# Mutating a minibinder against a DUF4920 domain

The target is a DUF4920 domain-containing protein from Bacteriovoracales.

Target sequence: MKNEVTKKPFYGKEIKKTKAIALDKIIKNHSAYNNKDVVMEANVEKVCAKKGCWMTLQGSDKTFRVKFHDYSYFVPMSLIGKKVWVEGKVIRKTLSIKDTKHYLEDAGASKKEIAAVTKPSFEYRIVAKGVKVVN

Starting binder sequence: NEPDLSPAAFDRRARRIAERAARKSPSEIAQDLLDLIFDQGLGRLLERIERAGPNGDRERSRFLREVVRDLPAGHQRTALAKMERVFRRLMAQ

A model of the two together, with the target as the first chain:
Amino acid sequence: MKNEVTKKPFYGKEIKKTKAIALDKIIKNHSAYNNKDVVMEANVEKVCAKKGCWMTLQGSDKTFRVKFHDYSYFVPMSLIGKKVWVEGKVIRKTLSIKDTKHYLEDAGASKKEIAAVTKPSFEYRIVAKGVKVVN
Amino acid sequence: NEPDLSPAAFDRRARRIAERAARKSPSEIAQDLLDLIFDQGLGRLLERIERAGPNGDRERSRFLREVVRDLPAGHQRTALAKMERVFRRLMAQ
């Protein structure tokens, strides 16, 4: 064989599962998946430029943040645009009105923007044990 | 690109996390502070470590002690131990 067979990169724990759930199915059915361990499939949208300490996954209308379990591994910028499997626990995090206003204040938001916060917000994330490139 | 918080805004956020220490375990608080550092302060920390040259480890430790200073004493020790372990792994990679 004139070409080497290259093992596809993985990060963290190697994913042994053979099936994955599309990210949009998880977003659409968030209550069924909250606090559940899953293997999800999605394209990588962004990677933290400093040390690859988080990444985001491209959803149809929402970004989905990936945090790495105990910061025990990181991912390279070269993952941007690649299709991956992510294994971990899906979490829907609720931010109170008070907390949301504090985060906006810290980020330098105007008083008008802060005053416009009238509802709690939700953030979706997965605390990932492992990530595998599947392309 | 992810701009870090100003030093003052970072300190305010760390203090707000510390105010929740009575409602969270030391491990949960350490995780919240690690999230703050990695999301909003890592660039500034890495620059300070680089500028310190051979004193980089000392500078990192000083920064971490500042981050936890408003925690109850029991939380401080546990959070520092976890945070130092994380950064030792990061530097070894």

All structures and binding outcomes here are computed, not measured.

## R16Y/L46I

Swapped into the starting design, R16Y/L46I leaves predicted binding about the same. In the binder's first helix, R16 lies against target H102 and forms a salt bridge with target D106; tyrosine instead hydrogen-bonds to target D99. In the third helix, I46 lacks leucine's contact with target K51. New contacts may offset the lost ones, and the starting design stays.

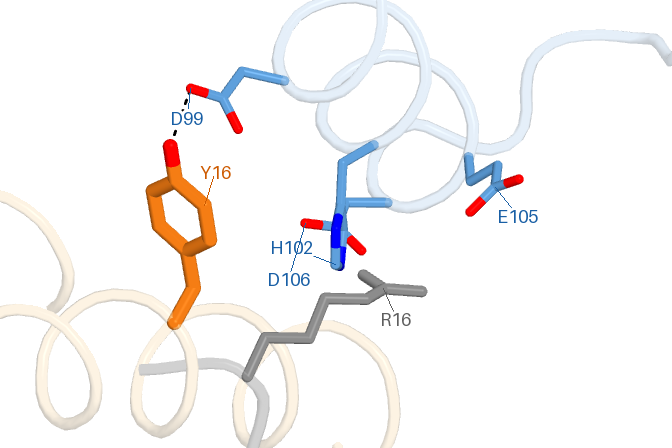
R16Y near target D99, H102 and D106, with the old side chain gray, the new one orange and target residues blue. Here and below, any dashes link polar atoms that lie close in one sampled model; only those that persist from model to model count as bonds in the text.

## V86E/R89Q

Predicted binding under V86E/R89Q is impaired. Both positions lie in the binder's fifth helix, where V86 grazes target D70 and Y71, and R89 rests against target S72. The variant cannot be placed reliably on the target and is dropped. Adding a negative charge and removing a positive one near the target's acidic D70 may be unfavorable.

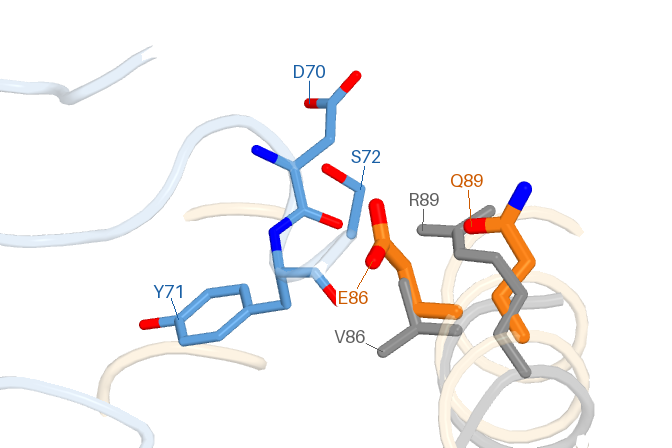
V86E/R89Q laid onto the earlier design's pose, beside target D70, Y71 and S72.

## L5R/L34N/L90E

Should L5R/L34N/L90E be adopted, the target is expected to be held far more weakly. Binder L5, in the opening loop, touches target D106; L34, in the second helix, meets target Y71; and L90, in the fifth, meets target K51 and F74. The variant has no dependable modelled position and is discarded. Polar replacements probably suit the aromatic surface poorly, though no mutation can be singled out.

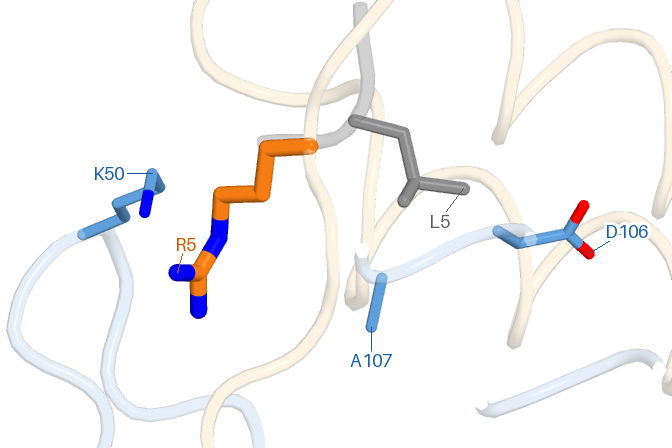
L5R, with the variant laid onto the earlier design's pose, near target K50, D106 and A107.

## Q93W

For the Q93W variant, the interface is predicted to bind better. The glutamine at the binder's C terminus touches only target F74. Tryptophan spreads across target K51, F74, V75 and P76 and hydrogen-bonds to the K51 backbone, while binder R89 also gains contact with F74. A broad ring with a hydrogen-bond donor appears well suited to this largely nonpolar patch. Q93W becomes the best design so far.

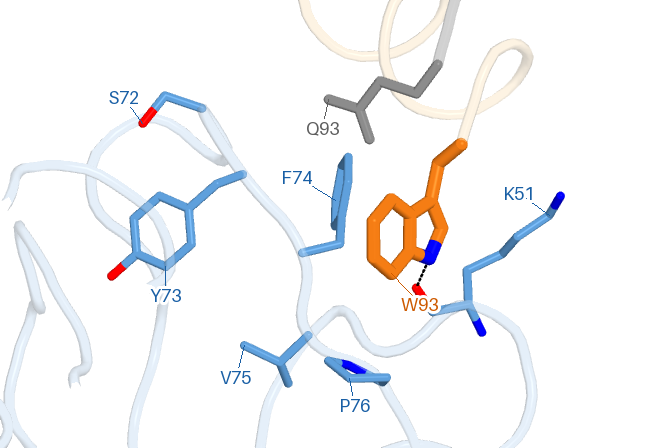
Q93W beside target K51, F74, V75 and P76.

## L34W/K82Q

Think of L34W/K82Q as an upgrade to predicted binding. Binder W34 lies against target Y71, as leucine does, while Q82 in the fifth helix gives up lysine's salt bridge with target D70. Elsewhere, binder Q31 and R89 gain hydrogen bonds to the target backbone at F68 and D70, and binder D35 loses its salt bridge with target K67. These mixed changes do not reveal which mutation helps. Both are carried forward.

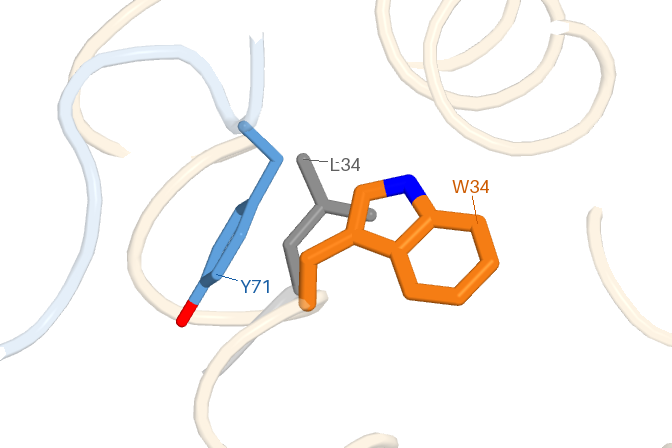
L34W next to target Y71.

## Q31E/R89A/W93Q

Introduced into the best design so far, Q31E/R89A/W93Q greatly impairs predicted binding. In the binder's second helix, Q31 hydrogen-bonds to the backbone of target F68 and D70. Glutamate trades these bonds for a salt bridge with target K67, but brings its charge close to the acidic D70. Binder A89 loses arginine's backbone hydrogen bonds, and Q93 no longer covers target V75 and P76. The lost coverage plausibly contributes, since tryptophan alone helps here. None of the mutations is kept.

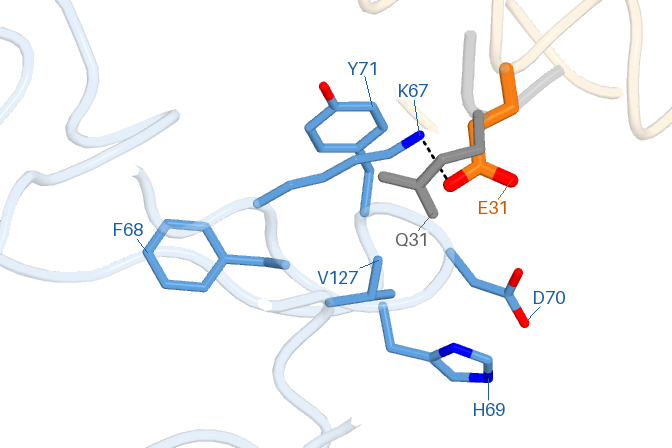
Q31E among target K67, F68, D70 and Y71.

## R13L/D39A

Modelled binding under R13L/D39A is severely impaired. Binder R13, in the first helix, lies against target Y103 and pairs with target D106. Binder D39, in the second, forms salt bridges with target R65 and K67. Neither replacement can pair charges, which may explain why no convincing arrangement of the complex emerges. The variant is rejected.

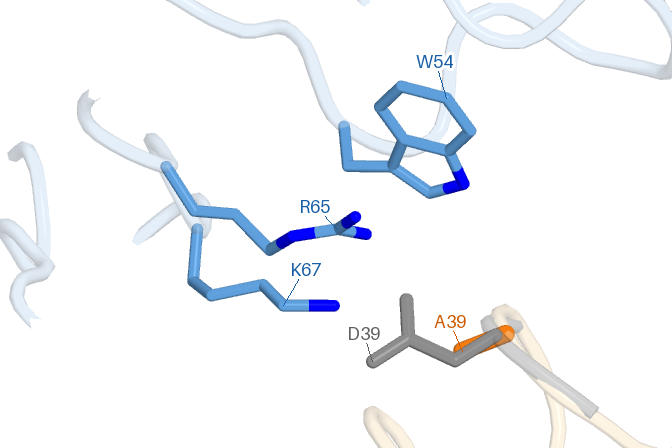
D39A, with the variant laid onto the earlier design's pose, near target W54, R65 and K67.

## R12Y/R13F/F38H

With R12Y/R13F/F38H, the target is expected to be held much more weakly. Binder R12 and R13 both form salt bridges with target D106, which uncharged rings cannot reproduce. Binder F38, in the second helix, sits against target C53, Y71 and F74, a nonpolar site that may suit the more polar histidine less well. The variant's placement is uncertain, so these explanations are tentative, and it is set aside.

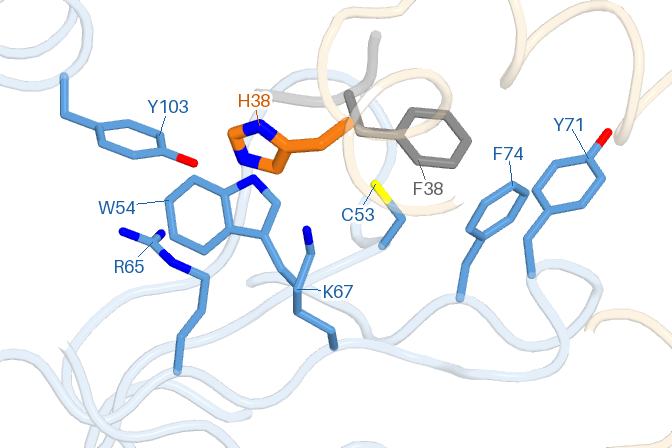
F38H near target C53, W54, Y71 and F74.

## R20M/L42M/L90V

For the R20M/L42M/L90V variant, the interface is predicted to bind far worse. Methionine at binder position 20 removes the first helix's salt bridge with target D99. In the third helix, M42 keeps leucine's contact with target K50 but not K51. Binder V90 still reaches target K51 and F74, while binder W93 slips away from target P76. These losses may add up, and the variant is dropped.

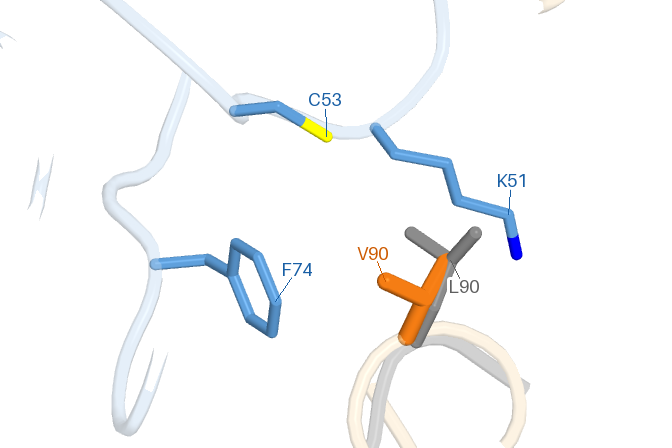
L90V beside target K51, C53 and F74.

## W34F/D35E/F38M

Think of W34F/D35E/F38M as a large downgrade to predicted binding. Binder F34 still meets target Y71. The longer E35 keeps aspartate's salt bridge with target R125 but loses its hydrogen bond to Y71 and its contact with target K67. Binder M38 no longer reaches target F74, and binder Q31 loses its backbone hydrogen bonds. Together, these conservative mutations seem to disturb the second helix's fit, and they are not retained.

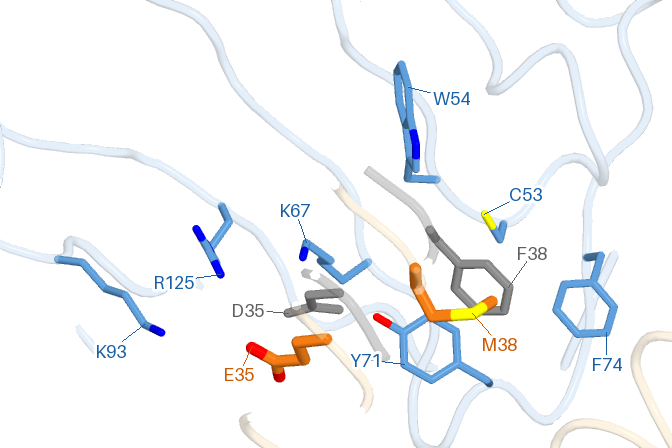
D35E/F38M near target C53, K67, Y71, F74 and R125.

## E19A/F38M

Placed in the best design so far, E19A/F38M impairs predicted binding. Position 19, in the binder's first helix, makes no lasting target contact with either side chain. Binder M38 touches target C53, Y71 and F74, just as phenylalanine does, although binder D35 rests against Y71 no longer. The contacts do not clearly explain the decline. Neither mutation is carried forward from this variant.

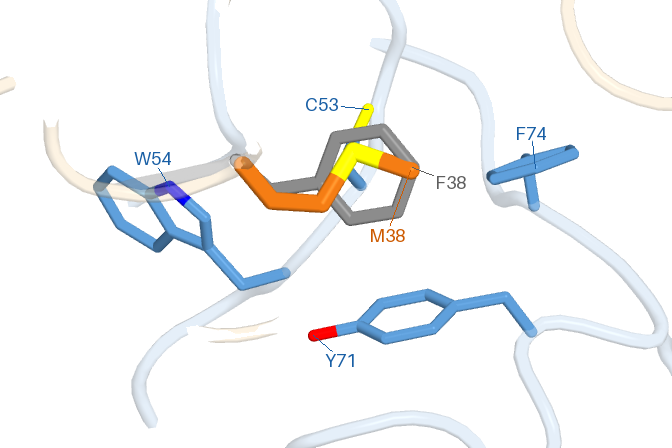
F38M beside target C53, W54, Y71 and F74.

## Q31E/F38M/W93Q

Predicted binding under Q31E/F38M/W93Q is greatly impaired. The variant removes the binder's amide at position 31, which bonds to the target backbone, along with the rings at 38 and 93 that touch target F74. It finds no reliable position and is discarded. Both variants containing Q31E and W93Q fare very poorly, but the effect of the added charge cannot be separated from that of the lost tryptophan.

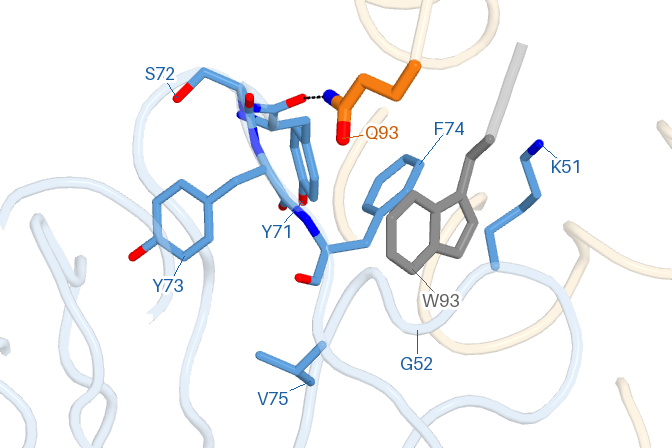
W93Q near target K51, F74 and V75.

## Q31M

Should Q31M be adopted, the target is expected to be held about equally tightly. Methionine cannot make glutamine's hydrogen bonds to the backbone of target F68 and D70, and instead lies along target D70 and Y71. Those bonds therefore appear replaceable by nonpolar contact. The best design so far keeps Q31.

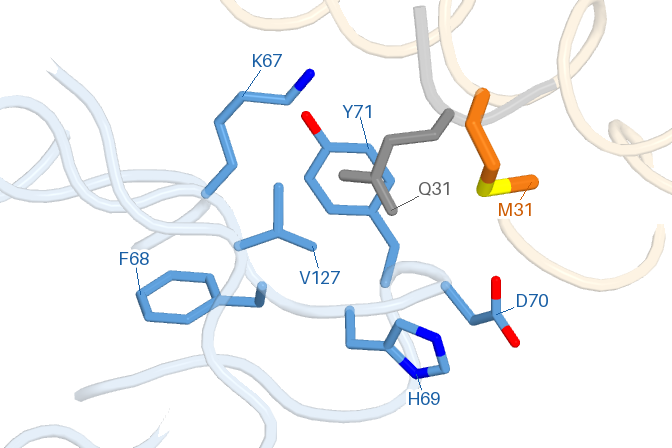
Q31M beside target F68, D70 and Y71.

## L64F

For the L64F variant, predicted binding is essentially no different. Neither side chain at this position in the binder's fourth helix makes steady contact with the target. Binder Q82 and R89 gain polar interactions with target D70, while binder Q31 and D35 lose some contact with target Y71. These indirect shifts bring no net benefit, so L64 stays.

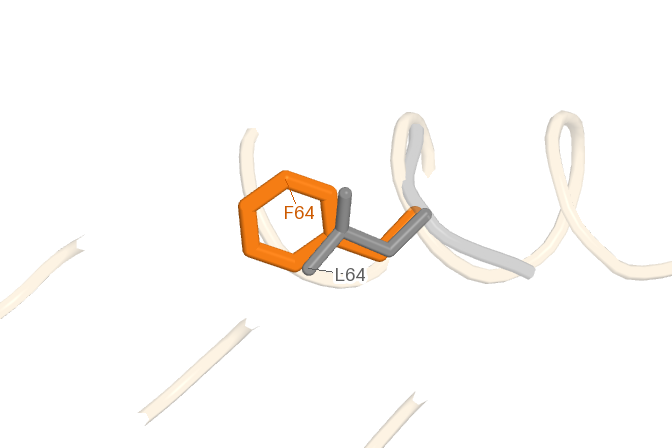
L64F, with no target residue close enough to be drawn.

## A9V

Think of A9V as a neutral mutation for predicted binding. In the binder's first helix, alanine and valine both touch target D106, and with valine present, binder L5 loses its own contact there. Extra nonpolar bulk seems to offer little beside this charged residue. A9 is retained.

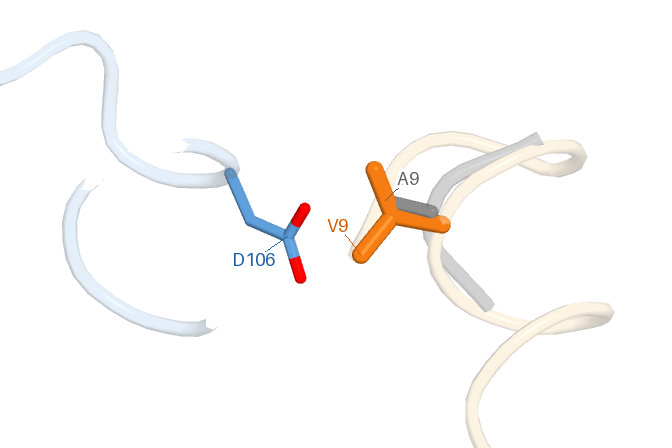
A9V next to target D106.

## Q31M/W34L/F38M

Swapped into the best design so far, Q31M/W34L/F38M boosts predicted binding. Along the binder's second helix, M31 exchanges backbone hydrogen bonds for contact with target D70 and Y71, the restored L34 meets Y71, and M38 touches target C53 and Y71 but not F74. Binder D35 regains its salt bridge with target K67, and the backbone of binder W93 gains a hydrogen bond to target K51.

Q31M alone is neutral, and the earlier variants containing F38M all lose ground. The benefit thus seems to depend on the combination, perhaps because these flexible side chains settle around Y71 together. This variant becomes the best design so far.

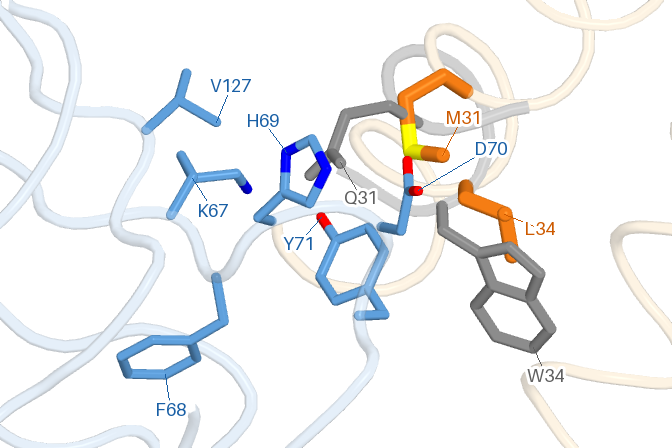
Q31M/W34L near target K67, F68, D70 and Y71.

## N1I/D4E

Modelled binding under N1I/D4E is roughly preserved. In the binder's opening loop, isoleucine loses asparagine's hydrogen bond to the backbone of target A49. Aspartate at binder position 4 only brushes target K50, whereas the longer glutamate forms a salt bridge with it. The changes may cancel, or this loop may matter little. Neither is kept.

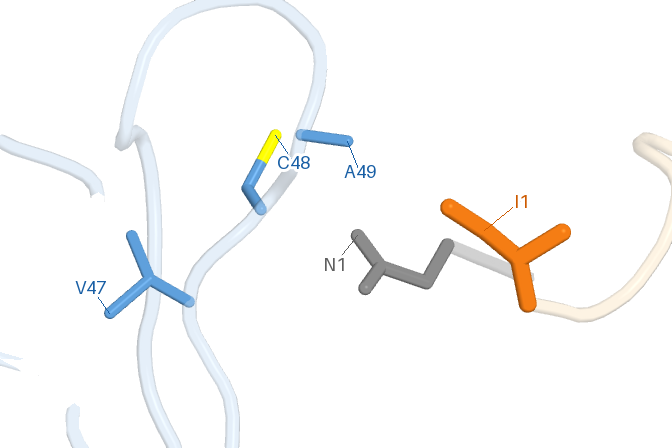
N1I beside target V47, C48 and A49.

## E2W/L34Y

With E2W/L34Y, the target is expected to be held far more weakly. Binder E2, in the opening loop, skims target K50, while tryptophan lies against target R65. Binder Y34 still meets target Y71, but binder M31 loses contact with both D70 and Y71. Tyrosine may displace this neighbor, although bulk alone is a poor explanation, since tryptophan is tolerated at 34 alongside Q31. The variant is rejected.

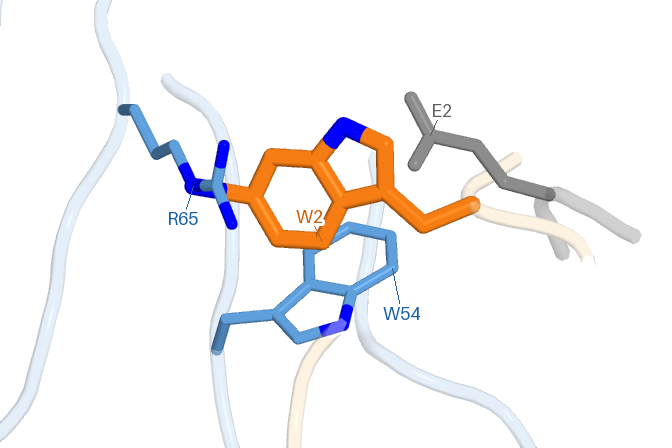
E2W near target W54 and R65.

## The resulting design

The best design overall carries Q31M/F38M/K82Q/Q93W relative to the start, with position 34 back to leucine. Its interface is modelled with confidence, and its predicted binding is far better than that of the starting design.

Final binder sequence: NEPDLSPAAFDRRARRIAERAARKSPSEIAMDLLDLIMDQGLGRLLERIERAGPNGDRERSRFLREVVRDLPAGHQRTALAQMERVFRRLMAW

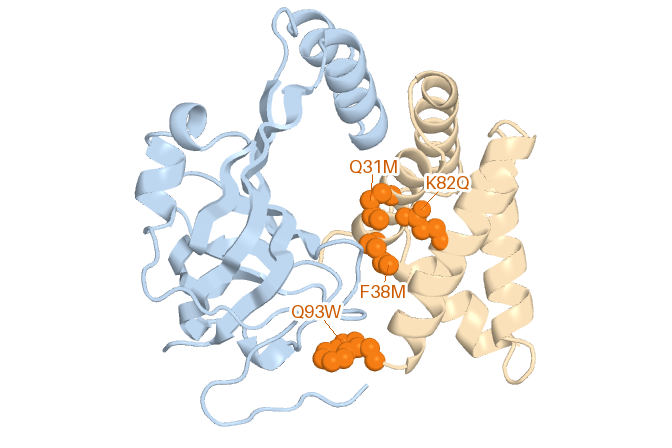
The final complex, with the target pale blue, the binder pale orange and side chains that differ from the start as orange spheres.

## What this target wants from a binder

The predictions favor nonpolar coverage of the target surface around C53, Y71 and F74, supplied by binder M31, L34, M38 and L90. Positions 31, 34 and 38 are best chosen together, since a side chain's value there seems to depend on its neighbors. The clearest single gain comes from tryptophan at binder position 93, which extends the coverage to target V75 and P76 and hydrogen-bonds to the K51 backbone.

Around this patch, the predictions favor complementary charge. Binder R12, R13 and R16 pair with target D106, and binder R20 with target D99. Binder D35 and D39 face the target's basic R65, K67 and R125, while binder R89 bonds to the target backbone at Y71. Not every salt bridge appears essential, as those from binder positions 16 and 82 can be lost without a net penalty.

The predictions argue against polar replacements at binder positions 34, 38 and 90, acidic side chains near target D70, shrinking W93, and removing the charges at binder positions 12, 13, 20 and 39. Most of these cautions come from combined mutations, so they apply more firmly to the patterns than to any one residue.